# Swaps in a minibinder against an M48 family peptidase

The target is an M48 family peptidase from Acidobacteriota, possibly a single domain of it.

Target sequence: MQLLAGELFPARETTEEIFRRVYGSLARSGAAPEVRVAVRPYVATMGKLRMTKAGIEVRLSELMAAAPATVREALAWILLSRLFRKAPPEHWVRHYRQYMHRKEVRHTHQLLRAARSRKKHCGPKGRAYDLEAMFEKLRERYFGPLMAKPELGWSGRLSRTLLGHYDHAHHAIVLSSWLDRAEVPEYVVEYVLYHEMLHLKHPVEHSRGRRTVHSRAFREEERRFERLTEAKAWLRASR

Starting binder: KSDRQTLKINGEKFYFEVDDNGIVRVRSKKPNSKLAKLILKKFNDTKSSFESAMWPLPGFIKKNGLELEIEIVDED

Modelled complex:
Amino acid sequence: MQLLAGELFPARETTEEIFRRVYGSLARSGAAPEVRVAVRPYVATMGKLRMTKAGIEVRLSELMAAAPATVREALAWILLSRLFRKAPPEHWVRHYRQYMHRKEVRHTHQLLRAARSRKKHCGPKGRAYDLEAMFEKLRERYFGPLMAKPELGWSGRLSRTLLGHYDHAHHAIVLSSWLDRAEVPEYVVEYVLYHEMLHLKHPVEHSRGRRTVHSRAFREEERRFERLTEAKAWLRASR
Amino acid sequence: KSDRQTLKINGEKFYFEVDDNGIVRVRSKKPNSKLAKLILKKFNDTKSSFESAMWPLPGFIKKNGLELEIEIVDED
Repeated sequence: MQLLAGELFPARETTEEIFRRVYGSLARSGAAPEVRVAVRPYVATMGKLRMTKAGIEVRLSELMAAAPATVREALAWILLSRLFRKAPPEHWVRHYRQYMHRKEVRHTHQLLRAARSRKKHCGPKGRAYDLEAMFEKLRERYFGPLMAKPELGWSGRLSRTLLGHYDHAHHAIVLSSWLDRAEVPEYVVEYVLYHEMLHLKHPVEHSRGRRTVHSRAFREEERRFERLTEAKAWLRASR
Repeated sequence: KSDRQTLKINGEKFYFEVDDNGIVRVRSKKPNSKLAKLILKKFNDTKSSFESAMWPLPGFIKKNGLELEIEIVDED
């Protein structure tokens, strides 16, 4: 028998073949459905599965479409296990999360977010408060001079529920413009800014595929904010 | 942690979770819709054990001519 190199090494599975095979592993009976795969310019979404009577449509982010076959299989196990109301196999979930946590993958994802982001913020100088001056005061008091300065800005929106966040795509702390009013006490704005600055010092932790947003160290340092109780009470009353 | 899943069926969101006894609880923002009554009747108060595979969601979706959507989102 004469064997070619391609015949000695199986061809790489397509995403369609992977999803069909995983479906068959999860189903107790019946033929695997028709599977179609498309790539979409998703940023936050990694994969989407749509099922109808006609079959299954899978839409992948560009990040997932470029991923190794084992990662695309991990995604298939997670999506299809949810379809069958089963827990996805732990080793596939772990493999997916380990891939998504790789430095080069996170860097590529951040570049995609920045390239496709339409979200913008105003500058740091507001009508009532200057976030740059306030950042410098808080850094000196609570963090020290070695803390890197991010971009700072007002959201330009009057959200009362999202008071502050870190914009990973633009490396910016953004505060709700609802806080940029003279009737809001300065210590309330300082607390919100301080809370976001703590995220720079205590970034989201990824351990065993889990995210820890507010670690013990984070919570201990949050309690050190001089007017914490007053700031929280003011925010509660203003809801 | 919680075994909560959000599924979109015919564009309506359904919230599936498993209680401490392994029983599936299903919620909808439109509990009086014909679709919600169908979904809750089929899945609410069912076991999430290995025997839950006797009620595979794919068969139900096909039999009733429904459309199901599931997605994975990366949260930073």

All structures and binding effects here came from calculation rather than experiment.

## Step 1: L68→W

L68→W sharply reduced predicted binding. The binder's L68, on its fifth strand, had formed a backbone hydrogen bond with target M51 and rested against L83. With tryptophan, the binder could not be placed reliably, perhaps because the indole was too bulky there.

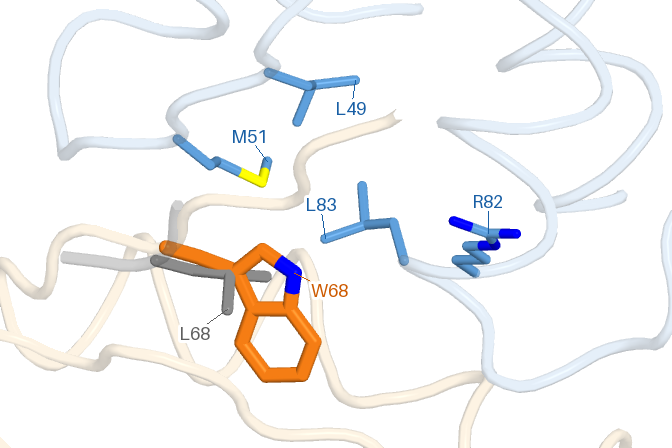
L68→W near target M51 and L83, with the old side chain gray, the new one orange and target residues blue. These views use one predicted model apiece and draw its polar contacts as dashes; the text follows the consensus of the predictions, so the two can differ.

## Step 2: I72→L

Predicted affinity rose with I72→L, which became the current lead. Further along the same strand, leucine kept the backbone bonds to target M46 and G47 and the contacts with L75, I78 and Y96, though not L79. Moving the side chain's branch away from the backbone may have suited this hydrophobic pocket better.

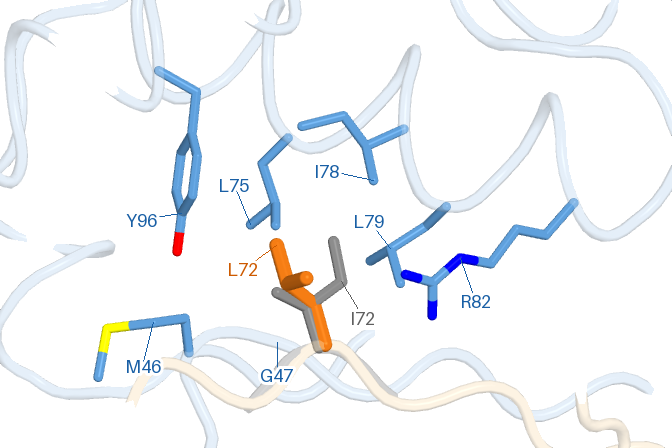
I72→L among target L75, I78, L79 and Y96.

## Step 3: L68→K

With L68→K, the modelled interface deteriorated badly. Leucine had paired its backbone with target M51, whereas lysine left no trustworthy binding arrangement. Together with the tryptophan result, this suggested that the site tolerated neither extra bulk nor positive charge.

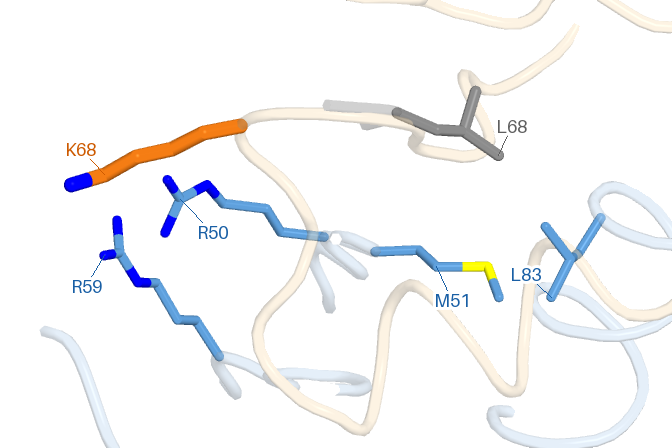
L68→K near target R50, M51 and L83, with the variant laid onto the earlier design's pose.

## Step 4: E71→K

E71→K left predicted binding essentially unchanged and was not kept. This strand position lost its hydrogen bond to target T45 but still touched K48 and bonded to R82 through its backbone. Binder E69 gained a salt bridge with K48, possibly offsetting the loss.

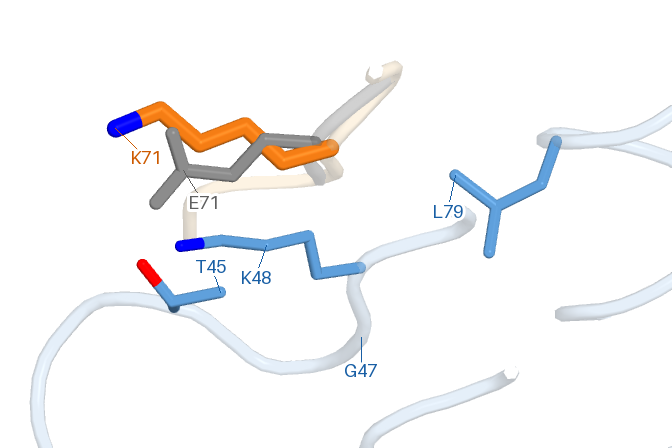
E71→K beside target T45 and K48.

## Step 5: Q5→L

Q5→L was predicted to be deleterious. On the binder's first strand, both residues lay against target R82 and R85, so the contacts did not explain the drop. A purely hydrocarbon side chain may simply have been a poorer neighbour for the arginines.

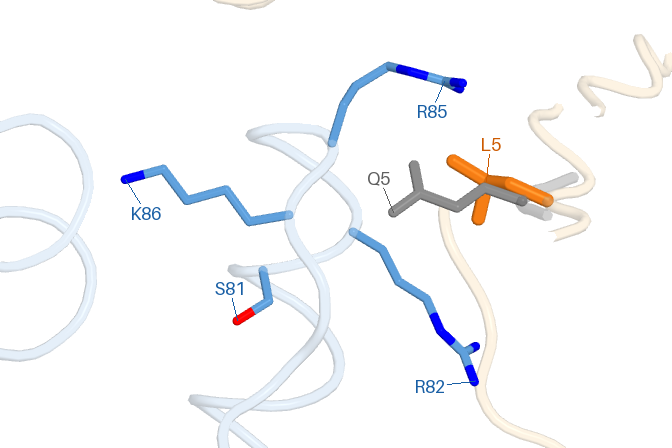
Q5→L next to target R82 and R85.

## Step 6: P58→A

Predicted affinity fell with P58→A. Alanine, in the binder's second helix, reached the same target residues as proline: M51, L83 and F84. However, binder W55 lost contact with target F84, and binder K62 with target K53. The rigid proline ring may have helped position this stretch.

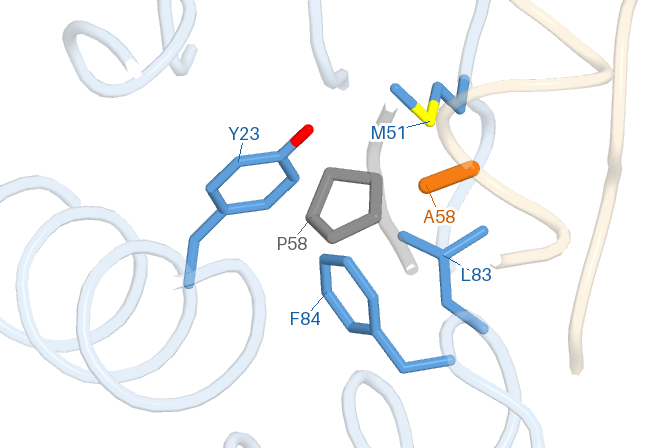
P58→A facing target M51, L83 and F84.

## Step 7: Q5→Y

The modelled interface improved with Q5→Y, and the swap joined I72→L in the current lead. Tyrosine gave up glutamine's contact with target R85, but stayed against R82 and added a hydrogen bond to its backbone. Binder D3 also gained a salt bridge with R82. A flat ring with a polar tip plausibly suited this arginine, outweighing a few contacts lost elsewhere.

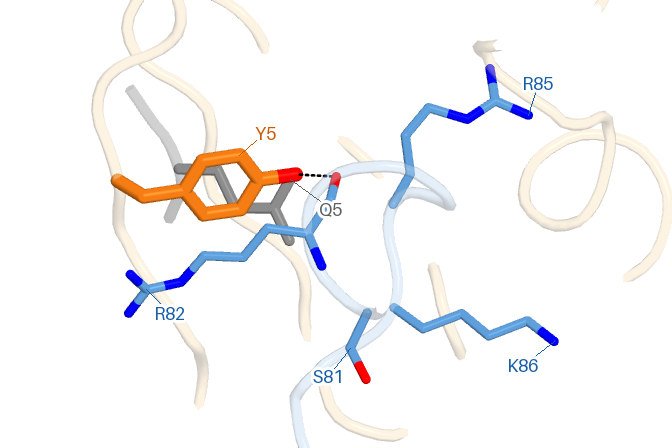
Q5→Y alongside target R82 and R85.

## Step 8: I70→V

I70→V was predicted to be beneficial and was carried forward. Valine preserved the fifth strand's backbone bond to target L49 and its contacts with L79 and R82, while letting go of L83. Elsewhere, contacts around target R85 rearranged, and binder P56 gained a backbone hydrogen bond to target Y23. Removing one carbon may have let the binder settle more comfortably.

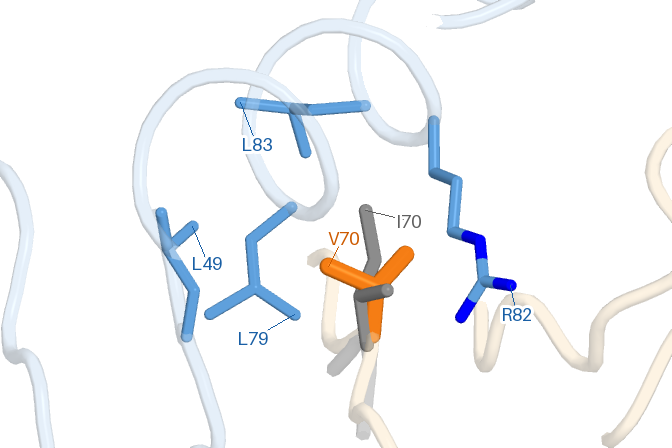
I70→V amid target L49, L79, R82 and L83.

## Step 9: E67→A

Predicted binding was reduced by E67→A. From the loop before the binder's fifth strand, glutamate had formed a salt bridge with target R50 and leaned on T52. Alanine only grazed that region, and the bridge between binder E69 and target K48 also disappeared. Losing these charge pairs was a likely cause.

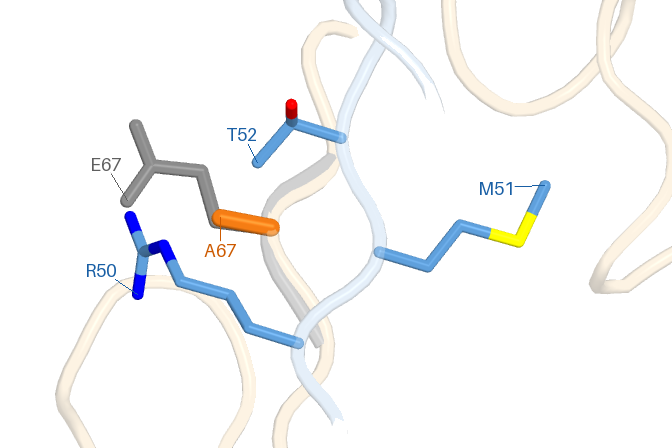
E67→A near target R50, M51 and T52.

## Step 10: K62→I

K62→I brought a large fall in predicted affinity. In the binder's second helix, isoleucine kept lysine's contact with target K53 and added M51. Meanwhile, binder P56 lost its bond to target Y23, and P58 replaced it against target L83 and F84. The β-branched residue may have disturbed how the helix and preceding loop sat.

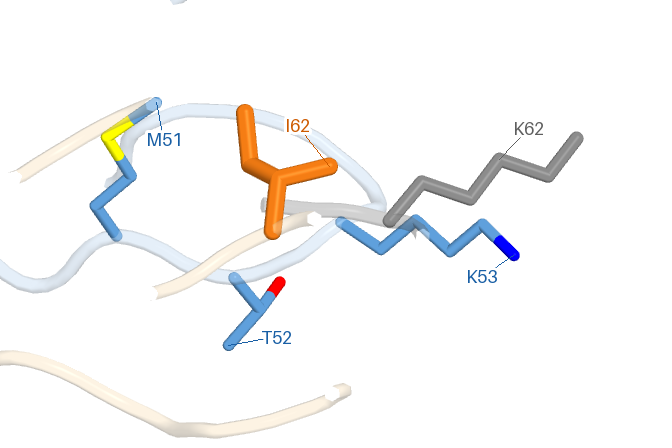
K62→I beside target M51 and K53.

## Step 11: Y5→W

The modelled interface deteriorated markedly with Y5→W. Tyrosine's contact and hydrogen bond with target R82 gave way to a contact with R85. The binder shifted, and its D3 lost the R82 salt bridge. Aromatic character alone was evidently insufficient, suggesting that tyrosine's size or hydroxyl mattered.

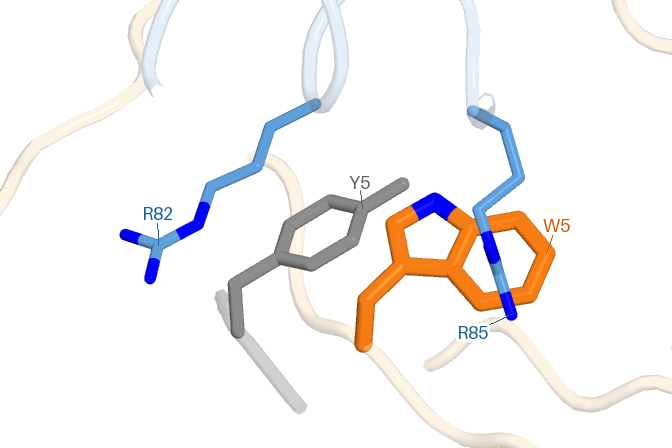
Y5→W near target R82 and R85.

## Step 12: V73→G

V73→G was predicted to be strongly deleterious. Valine had rested on target A44 at the end of the binder's fifth strand, while glycine made only glancing contacts. Binder D74 lost target M46 and M100, and new salt bridges from the tail did not compensate. Glycine's flexibility probably loosened the strand.

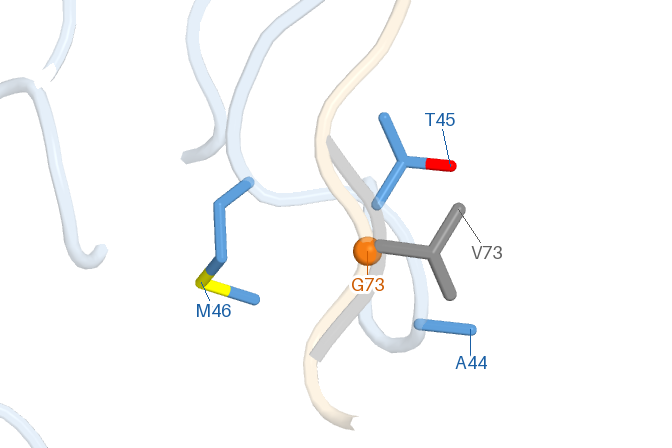
V73→G by target A44, T45 and M46.

## Step 13: F50→L

Predicted binding dropped steeply with F50→L. This binder loop residue had no consistent target contact in the current lead. Leucine touched target R85, but the binder moved, and its D3 and Y5 lost contacts with R82. Phenylalanine may have been supporting the binder's own shape.

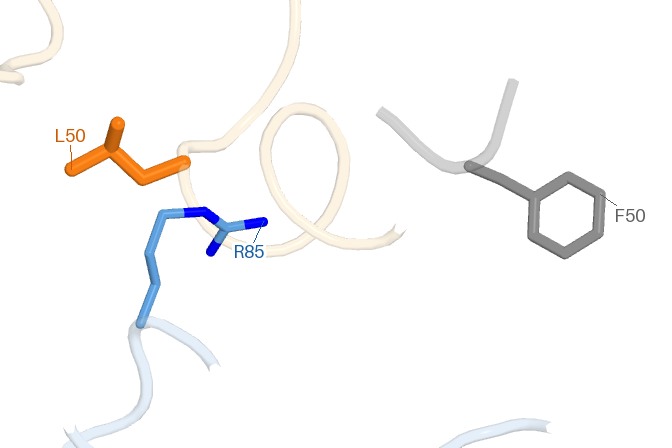
F50→L near target R85, with the old binder laid onto the new pose.

## Step 14: Y5→V

Y5→V greatly lowered predicted affinity. Like tryptophan, valine touched target R85 instead of R82, the binder shifted, and its D3 salt bridge vanished. Of the residues tried here, only tyrosine hydrogen bonded to the R82 backbone, which may explain its advantage.

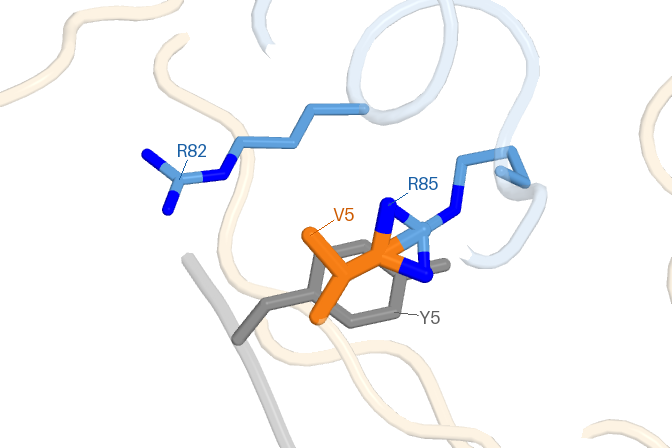
Y5→V near target R82 and R85, with the old binder laid onto the new pose.

## Step 15: E67→G

With E67→G, predicted binding was severely reduced. Glutamate had engaged target R50 and T52, but the glycine variant had no dependable placement. Like alanine, glycine could not form the salt bridge, and added loop flexibility may have made matters worse.

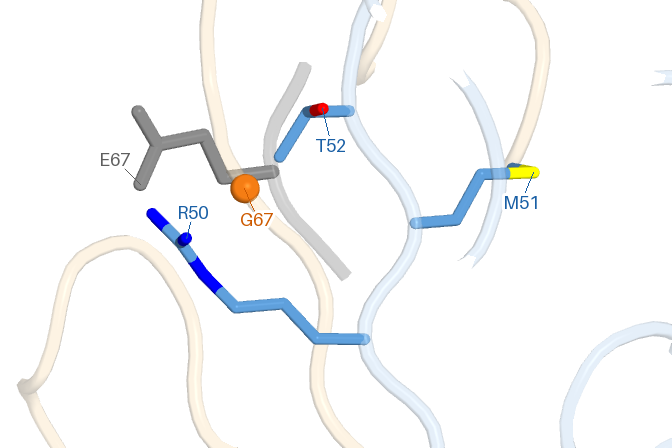
E67→G near target R50 and T52.

## The resulting design

The best design carried Q5→Y + I70→V + I72→L. Its predicted binding was far better than the starting binder's, and its interface was modelled with confidence.

Final binder: KSDRYTLKINGEKFYFEVDDNGIVRVRSKKPNSKLAKLILKKFNDTKSSFESAMWPLPGFIKKNGLELEVELVDED

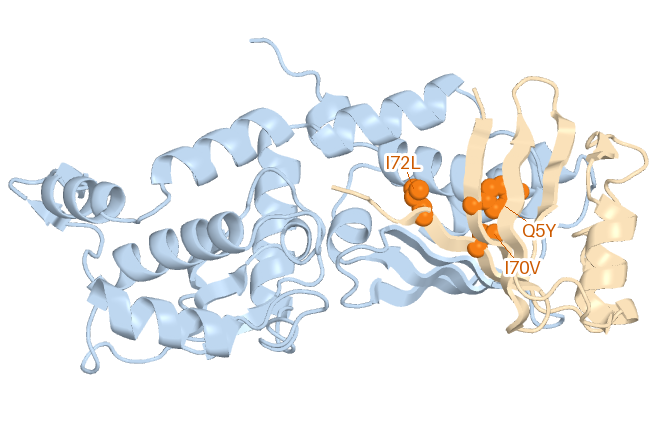
The final complex, with the target pale blue, the binder pale orange and side chains that differ from the start as orange spheres.

## What this target wants

The predictions favored a binder strand, residues 68 to 74, paired through its backbone with the target between A44 and M51. Its preferred side chains were medium-sized and aliphatic: leucine at 68 by target L83, valine at 70 by L79 and R82, leucine at 72 among L75, I78 and Y96, and valine at 73 on A44.

On the flanks, they favored tyrosine at binder position 5 for target R82 and glutamate at 67 for target R50. Binder F50, P58 and K62 were better left alone, possibly for structural reasons, while position 71 tolerated a charge reversal.

The models argued against tryptophan or lysine at 68, glycine at 67 or 73, alanine at 67, and leucine, valine or tryptophan at 5.